Scientist: What is the starting design, and how does it sit on its target?

Colleague: It is a nanobody against an HMA domain-containing protein from Actinomycetes. All structures and binding effects here are computed predictions, not experimental measurements.

Scientist: The target sequence is: MGTIEYTVTGMTCTSCERHVRDEIGRIAGVTGVKVDHRTGRLAVTADAASGAADVNAVDFDAAVLAAVDEAGYSAARS

The starting nanobody is: QVQLQESGGGLVQAGGSLRLSCAASGNLADLLLVGWYRQAPGKEREFVAAISRKLRTFYADSVKGRFTISRDNAKNTVYLQMNSLKPEDTAVYYCASITNGYWGQGTQVTVSS

Here is the predicted structure of the unmutated complex.
Amino acid sequence: MGTIEYTVTGMTCTSCERHVRDEIGRIAGVTGVKVDHRTGRLAVTADAASGAADVNAVDFDAAVLAAVDEAGYSAARS
Amino acid sequence: QVQLQESGGGLVQAGGSLRLSCAASGNLADLLLVGWYRQAPGKEREFVAAISRKLRTFYADSVKGRFTISRDNAKNTVYLQMNSLKPEDTAVYYCASITNGYWGQGTQVTVSS
């Protein structure tokens, strides 16, 4: 289990945070999401026992970036 | 019950090409991130490539420049074009809905030297 940090651009409000949180939460194995529109920081916690993603794996980053894109914003690994 | 079905595996000589297909039984457009993994005997499964609903692509370093993933929502199919194949690419290739954790049954790819 681990927490990975991302930088999200384009968020301007708390409703933006909810959209990101909702999309990330649909990823299998995600157990926690912290997002702050003021700093653009996104921290995602995944449960390795229930999810397939390795916290250092390209596929986990791809899932997070795809979810942030779906919410209407852009993310990159911090 | 099974939403993803792979096809297109087979035996090919080193330097050759092969295209894998992954047919979705549901609506492919509903899947946020679909991709390919592979597993050789005695090794851990490894990520190969993925494509998002917005057509953003992701590749493992070992396949960049040789493999191309594409997505055709009208045909409900994801493709993996594999060029310049090497014996090290020999594995069972699995299609997956990465965000949902669903897997296909796998298709064997064997690259002979």

Numbering each chain sequentially, without an antibody scheme, which residues meet?

Colleague: The binder mainly covers a helical stretch of the target. In CDR1, L32 rests on target A66, A67 and E70, and L33 on target A62 and A63. In CDR2, F58 covers target A62 and L65, while R53, K54 and R56 engage the acidic target pair D69 and E70. Framework Y37 hydrogen-bonds to target D59, and F47 lies against target V58 and D59. In CDR3, T99 makes a backbone hydrogen bond with target loop residue A28.

Scientist: What happens with binder substitutions L32M, F58V and G101W?

Colleague: This mutant is predicted to bind far more weakly than the start. It has no reliable modelled placement, so its new contacts are unknown. Shrinking F58 may uncover target A62 and L65, but that cannot be separated from the other changes.

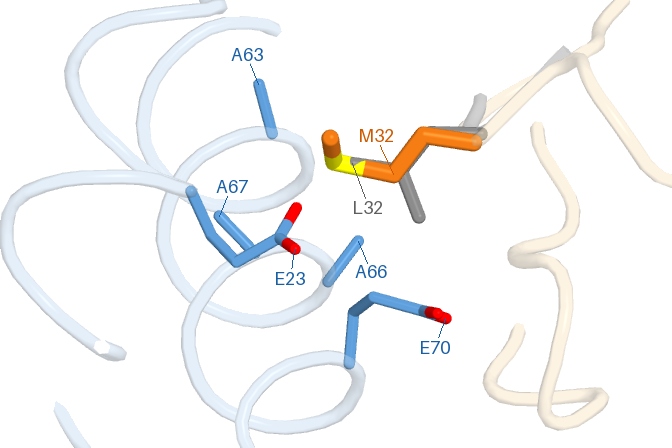
Binder L32M near target A66, A67 and E70, with the old side chain gray, the new one orange and target residues blue. Dashes in these pictures mark polar contacts in a single prediction; the text counts only contacts that most of the models share.

Scientist: And K54R, F58I and I98R?

Colleague: The predicted effect is negative. R54 adds a salt bridge to target D69, and R98 in CDR3 forms one with target D59. However, I58 keeps only target A62, and binder R56 also loses target L65. The added charge pairs may not repay the lost nonpolar contact.

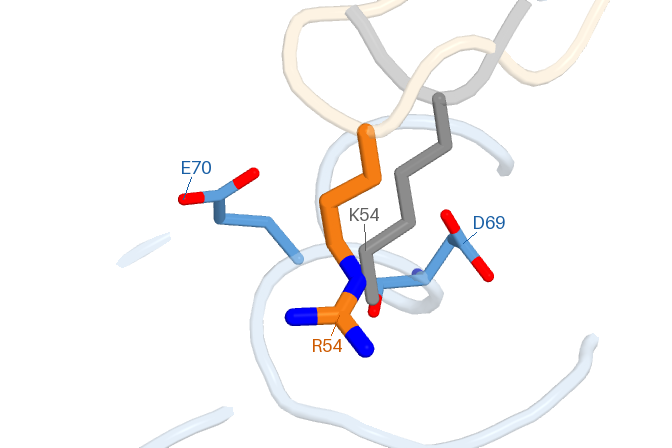
Binder K54R beside target D69 and E70.

Scientist: How about V34I, F58Y and T99F?

Colleague: That combination is inferior by the score. Position 34 in CDR1 stays off the interface, and Y58 keeps the phenylalanine's contacts. F99 reaches target I27 and A67 but loses the backbone bond to A28, while binder L32 and R56 lose packing. The bulky ring at 99 may be shifting the fit.

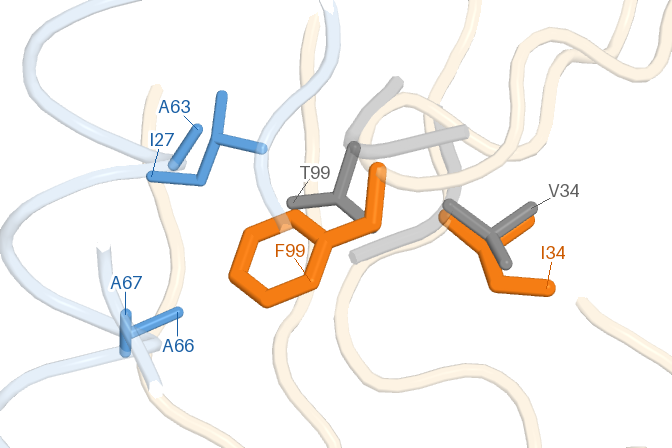
Binder T99F and V34I with target I27, A63, A66 and A67.

Scientist: What does Y59Q do?

Colleague: It is predicted to be neutral. This CDR2 tyrosine only grazes target V58, and glutamine has no lasting contact, so little seems to be at stake.

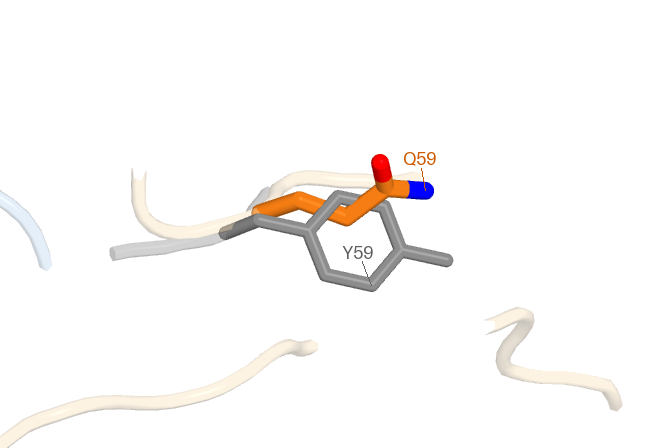
Binder Y59Q, with no target residue close enough to draw.

Scientist: What about L32V, F58D and I98L?

Colleague: The predicted effect is strongly negative, and no dependable binding arrangement emerges. Aspartate would put a negative charge where F58 covers nonpolar target side chains on an acidic helix. That is a plausible cause, though it is not isolated.

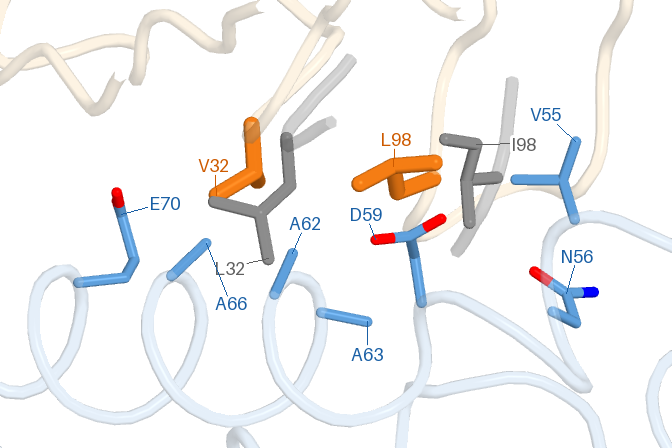
Binder L32V and I98L with target D59, A62, A63, A66 and E70.

Scientist: And L33Y alone?

Colleague: It is predicted to bind far more weakly. Leucine fits against target A62 and A63, whereas the tyrosine mutant cannot be placed with confidence. Alanines let a partner approach a helix closely, so there is probably too little room for a large ring.

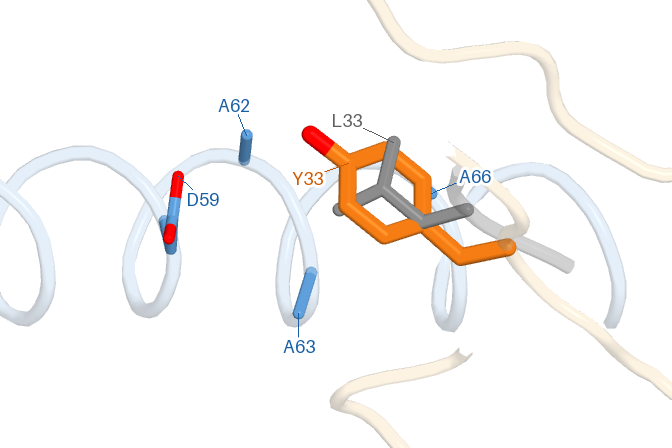
Binder L33Y near target D59, A62, A63 and A66.

Scientist: How does L32I fare?

Colleague: It is about level by the score. Isoleucine retains target A66 and E70 and lets go of A67, while binder L33 picks up target A66. The nonpolar contact appears simply to be redistributed.

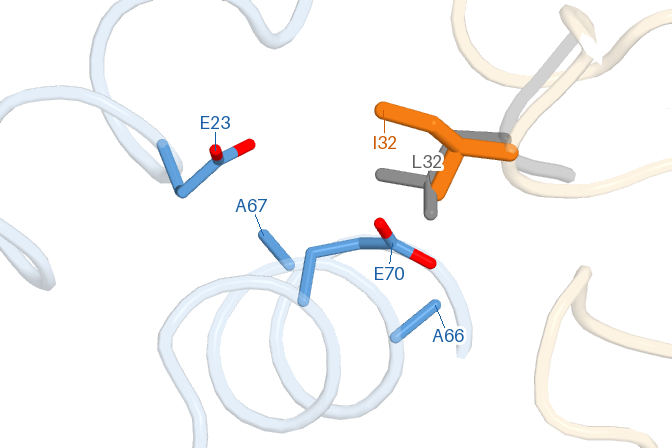
Binder L32I near target A66, A67 and E70.

Scientist: What of L55G, T57L and N100T?

Colleague: Together they are predicted to be neutral. CDR2 positions 55 and 57 have no stable target contact before or after, and in CDR3 the new T100 merely brushes target A28.

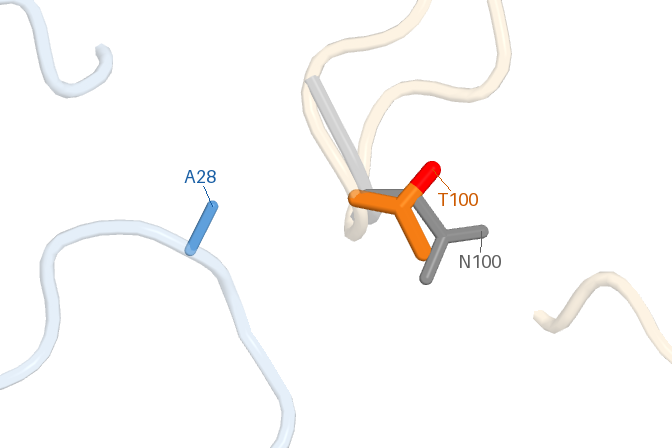
Binder N100T beside target A28.

Scientist: And Y59E?

Colleague: Predicted binding is essentially unchanged, so the start remains the running best. Like glutamine, glutamate gives up only a marginal touch on target V58, suggesting that this side chain is peripheral.

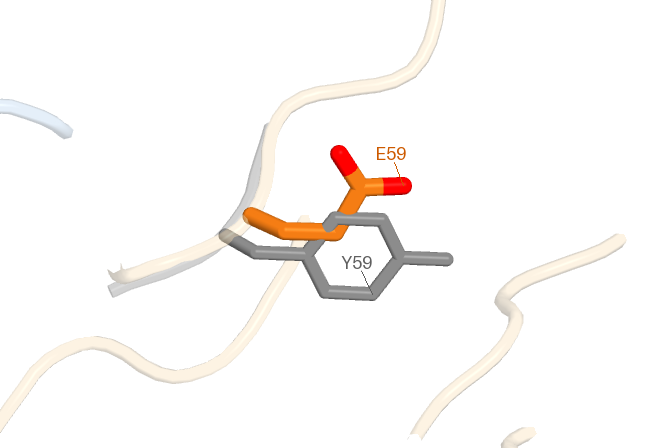
Binder Y59E, with no target residue within drawing distance.

Scientist: What happens with R56M?

Colleague: It is predicted to bind more tightly and becomes the running best. Arginine lies against target L65 and forms a salt bridge with D69; methionine instead packs against D69. The contacts do not readily explain the gain, though an exposed salt bridge can be worth little, since both charges must shed water to form it.

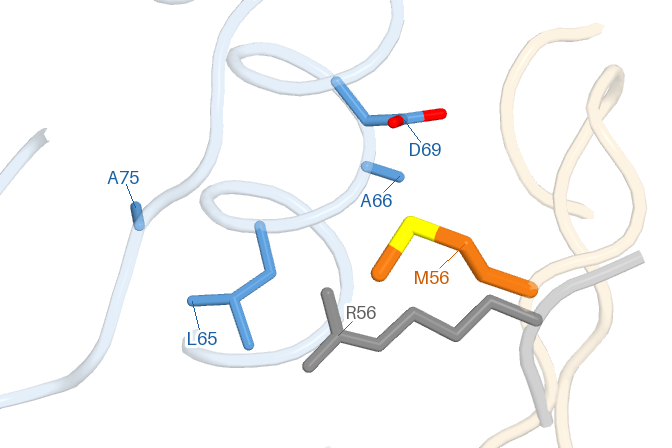
Binder R56M with target L65, A66, D69 and A75.

Scientist: On that design, what does T99V do?

Colleague: It is predicted to be deleterious. Valine preserves the backbone bond to target A28 but trades contact with target A63 for I27. The two side chains are similar in shape, so threonine's hydroxyl may matter, although no contact shows how.

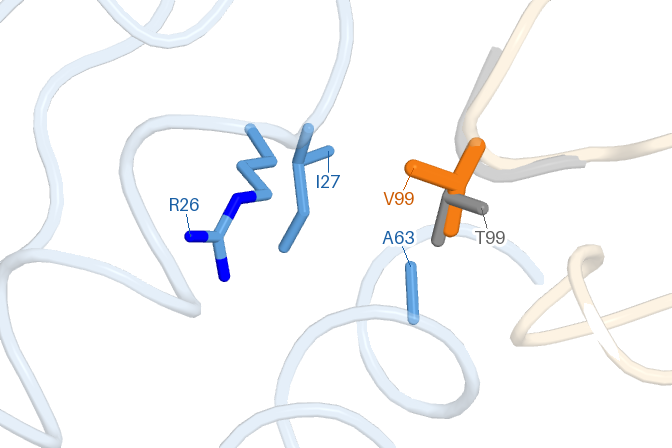
Binder T99V near target R26, I27 and A63.

Scientist: And G101K?

Colleague: The predicted effect is positive, and K101 joins M56 in the running best. Glycine at this CDR3 position has no steady contact, whereas lysine lies along target A28 and forms a salt bridge with target D59. Binder L33 also gains target A66, and binder I98 settles against target D59. A long, positive side chain seems to extend the interface.

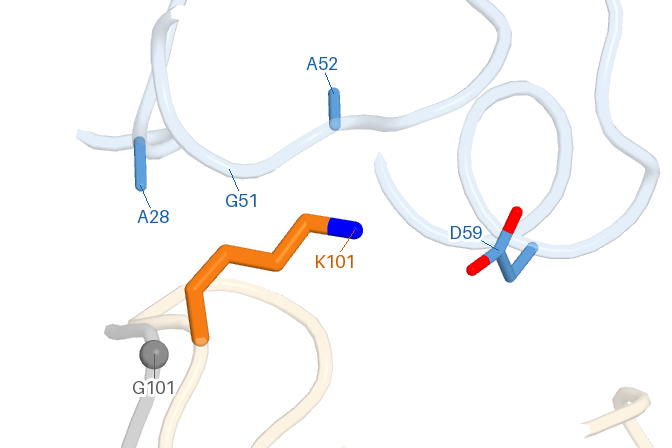
Binder G101K with target A28, G51, A52 and D59.

Scientist: How about K54H, I98E and T99Q?

Colleague: This mutant is far inferior by the score. H54 still hydrogen-bonds to target D69, but E98 leaves target D59 and Q99 loses the backbone bond to target A28. Binder K101 loses its salt bridge, and L33 its contact with target A66. Repulsion between E98 and target D59 could be unsettling CDR3, though no single substitution can be blamed.

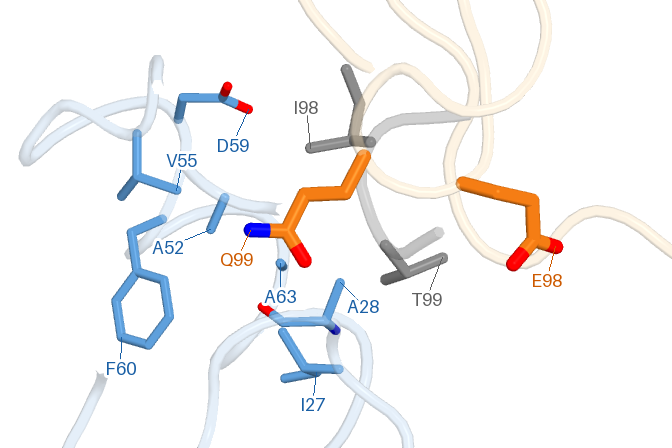
Binder T99Q and I98E with target I27, A28, D59 and A63.

Scientist: What about L32N, K54R and K101R?

Colleague: The set is predicted to be beneficial, and all three enter the running best. N32 exchanges leucine's broader packing for a hydrogen bond to the backbone of target A66, which it still rests against. R54 keeps lysine's contacts and adds a salt bridge to target D69. R101 loses the bridge to target D59 but touches target S50 as well as A28. The credit cannot be divided, and K54R also appears in an earlier losing mutant.

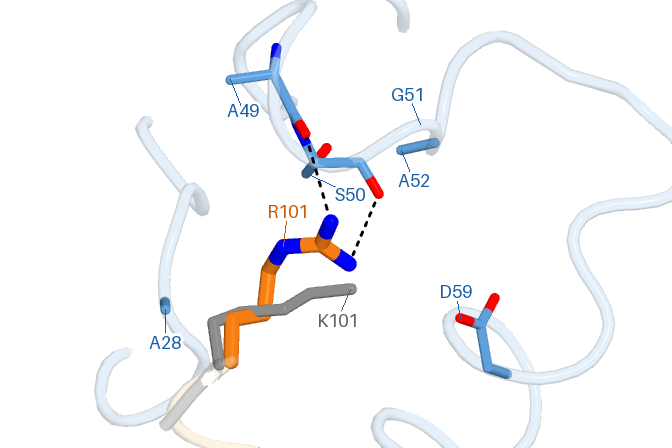
Binder K101R with target A28, A49, S50 and D59.

Scientist: And R54N, F58K and R101S?

Colleague: That mutant is predicted to bind much more weakly. N54 hydrogen-bonds to target D69 without a salt bridge, K58 leaves target A62 and L65 for target V58, and S101 scarcely reaches target A28. Contacts thin out at every changed site, so each may contribute.

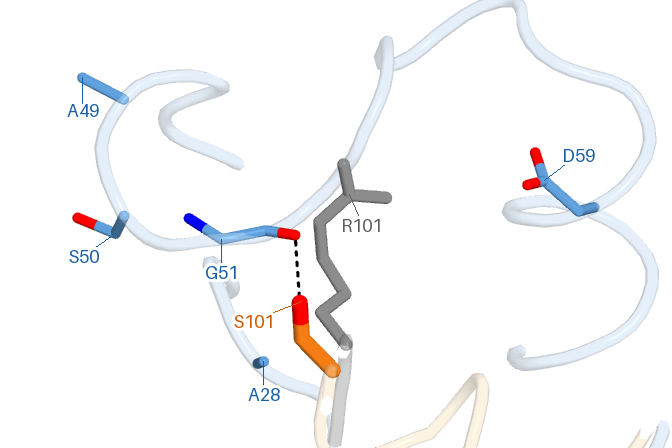
Binder R101S with target A28, A49, S50 and D59.

Scientist: What does S52E do?

Colleague: It is predicted to be strongly deleterious. The small CDR2 serine only skims target A66. Glutamate presses against target D69, bringing its negative charge close to both D69 and E70, and binder M56 loses the contact it has by now with target L65. Charge repulsion is the likely cause.

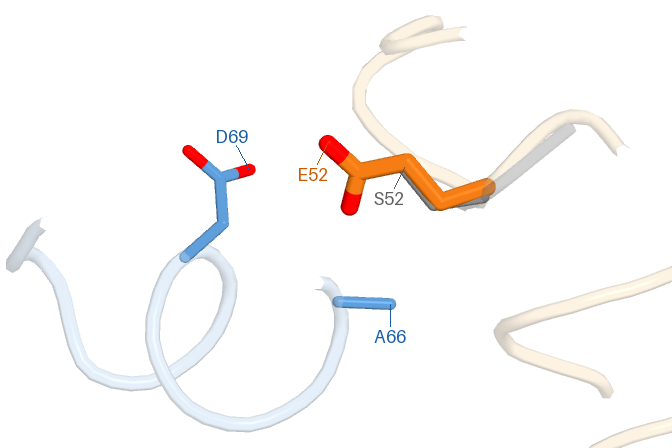
Binder S52E beside target A66 and D69.

Scientist: And F58Q?

Colleague: The predicted effect is negative. Glutamine keeps target A62 but loses L65. With nothing else changed, this suggests that the ring's cover over that nonpolar patch is worth keeping.

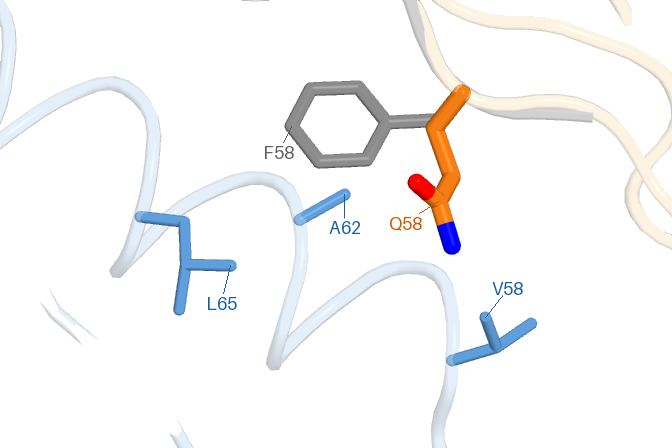
Binder F58Q near target V58, A62 and L65.

Scientist: Which design is best overall?

Colleague: The one carrying L32N, K54R, R56M and G101R, the last by way of lysine. It is predicted to bind far more tightly than the start, with a confidently modelled interface.

Its sequence is: QVQLQESGGGLVQAGGSLRLSCAASGNLADLNLVGWYRQAPGKEREFVAAISRRLMTFYADSVKGRFTISRDNAKNTVYLQMNSLKPEDTAVYYCASITNRYWGQGTQVTVSS

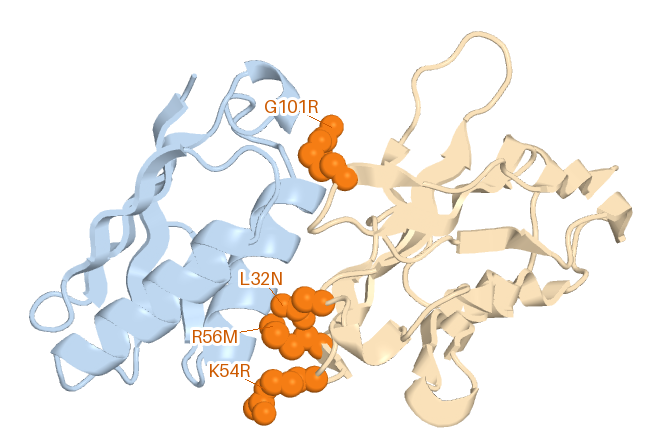
The final complex, with the target pale blue, the binder pale orange and the side chains that differ from the start as orange spheres.

Scientist: So what does this target want from a binder?

Colleague: The predictions favor a closely fitted nonpolar center, with binder L33 and F58 covering target A62, A63, L65 and A66, and methionine at 56 alongside. Binder Y37, F47 and I98 surround target D59, although the two framework residues are never varied.

Around that center, they favor arginines at binder 53 and 54 facing target E70 and D69, and a long, basic side chain at 101 reaching target A28. Threonine is preferred at binder 99, where the backbone bonds to that same loop residue. Binder 32 is more permissive, accepting leucine, isoleucine or, in combination, asparagine, while 55, 57, 59 and 100 seem to matter little.

The predictions argue against a bulky ring at binder 33, against replacing F58, and against acidic side chains at 52 and probably 98, which face the target's own negative charges. Nor do they reward every salt bridge, so a charge pair is best weighed alongside the packing around it.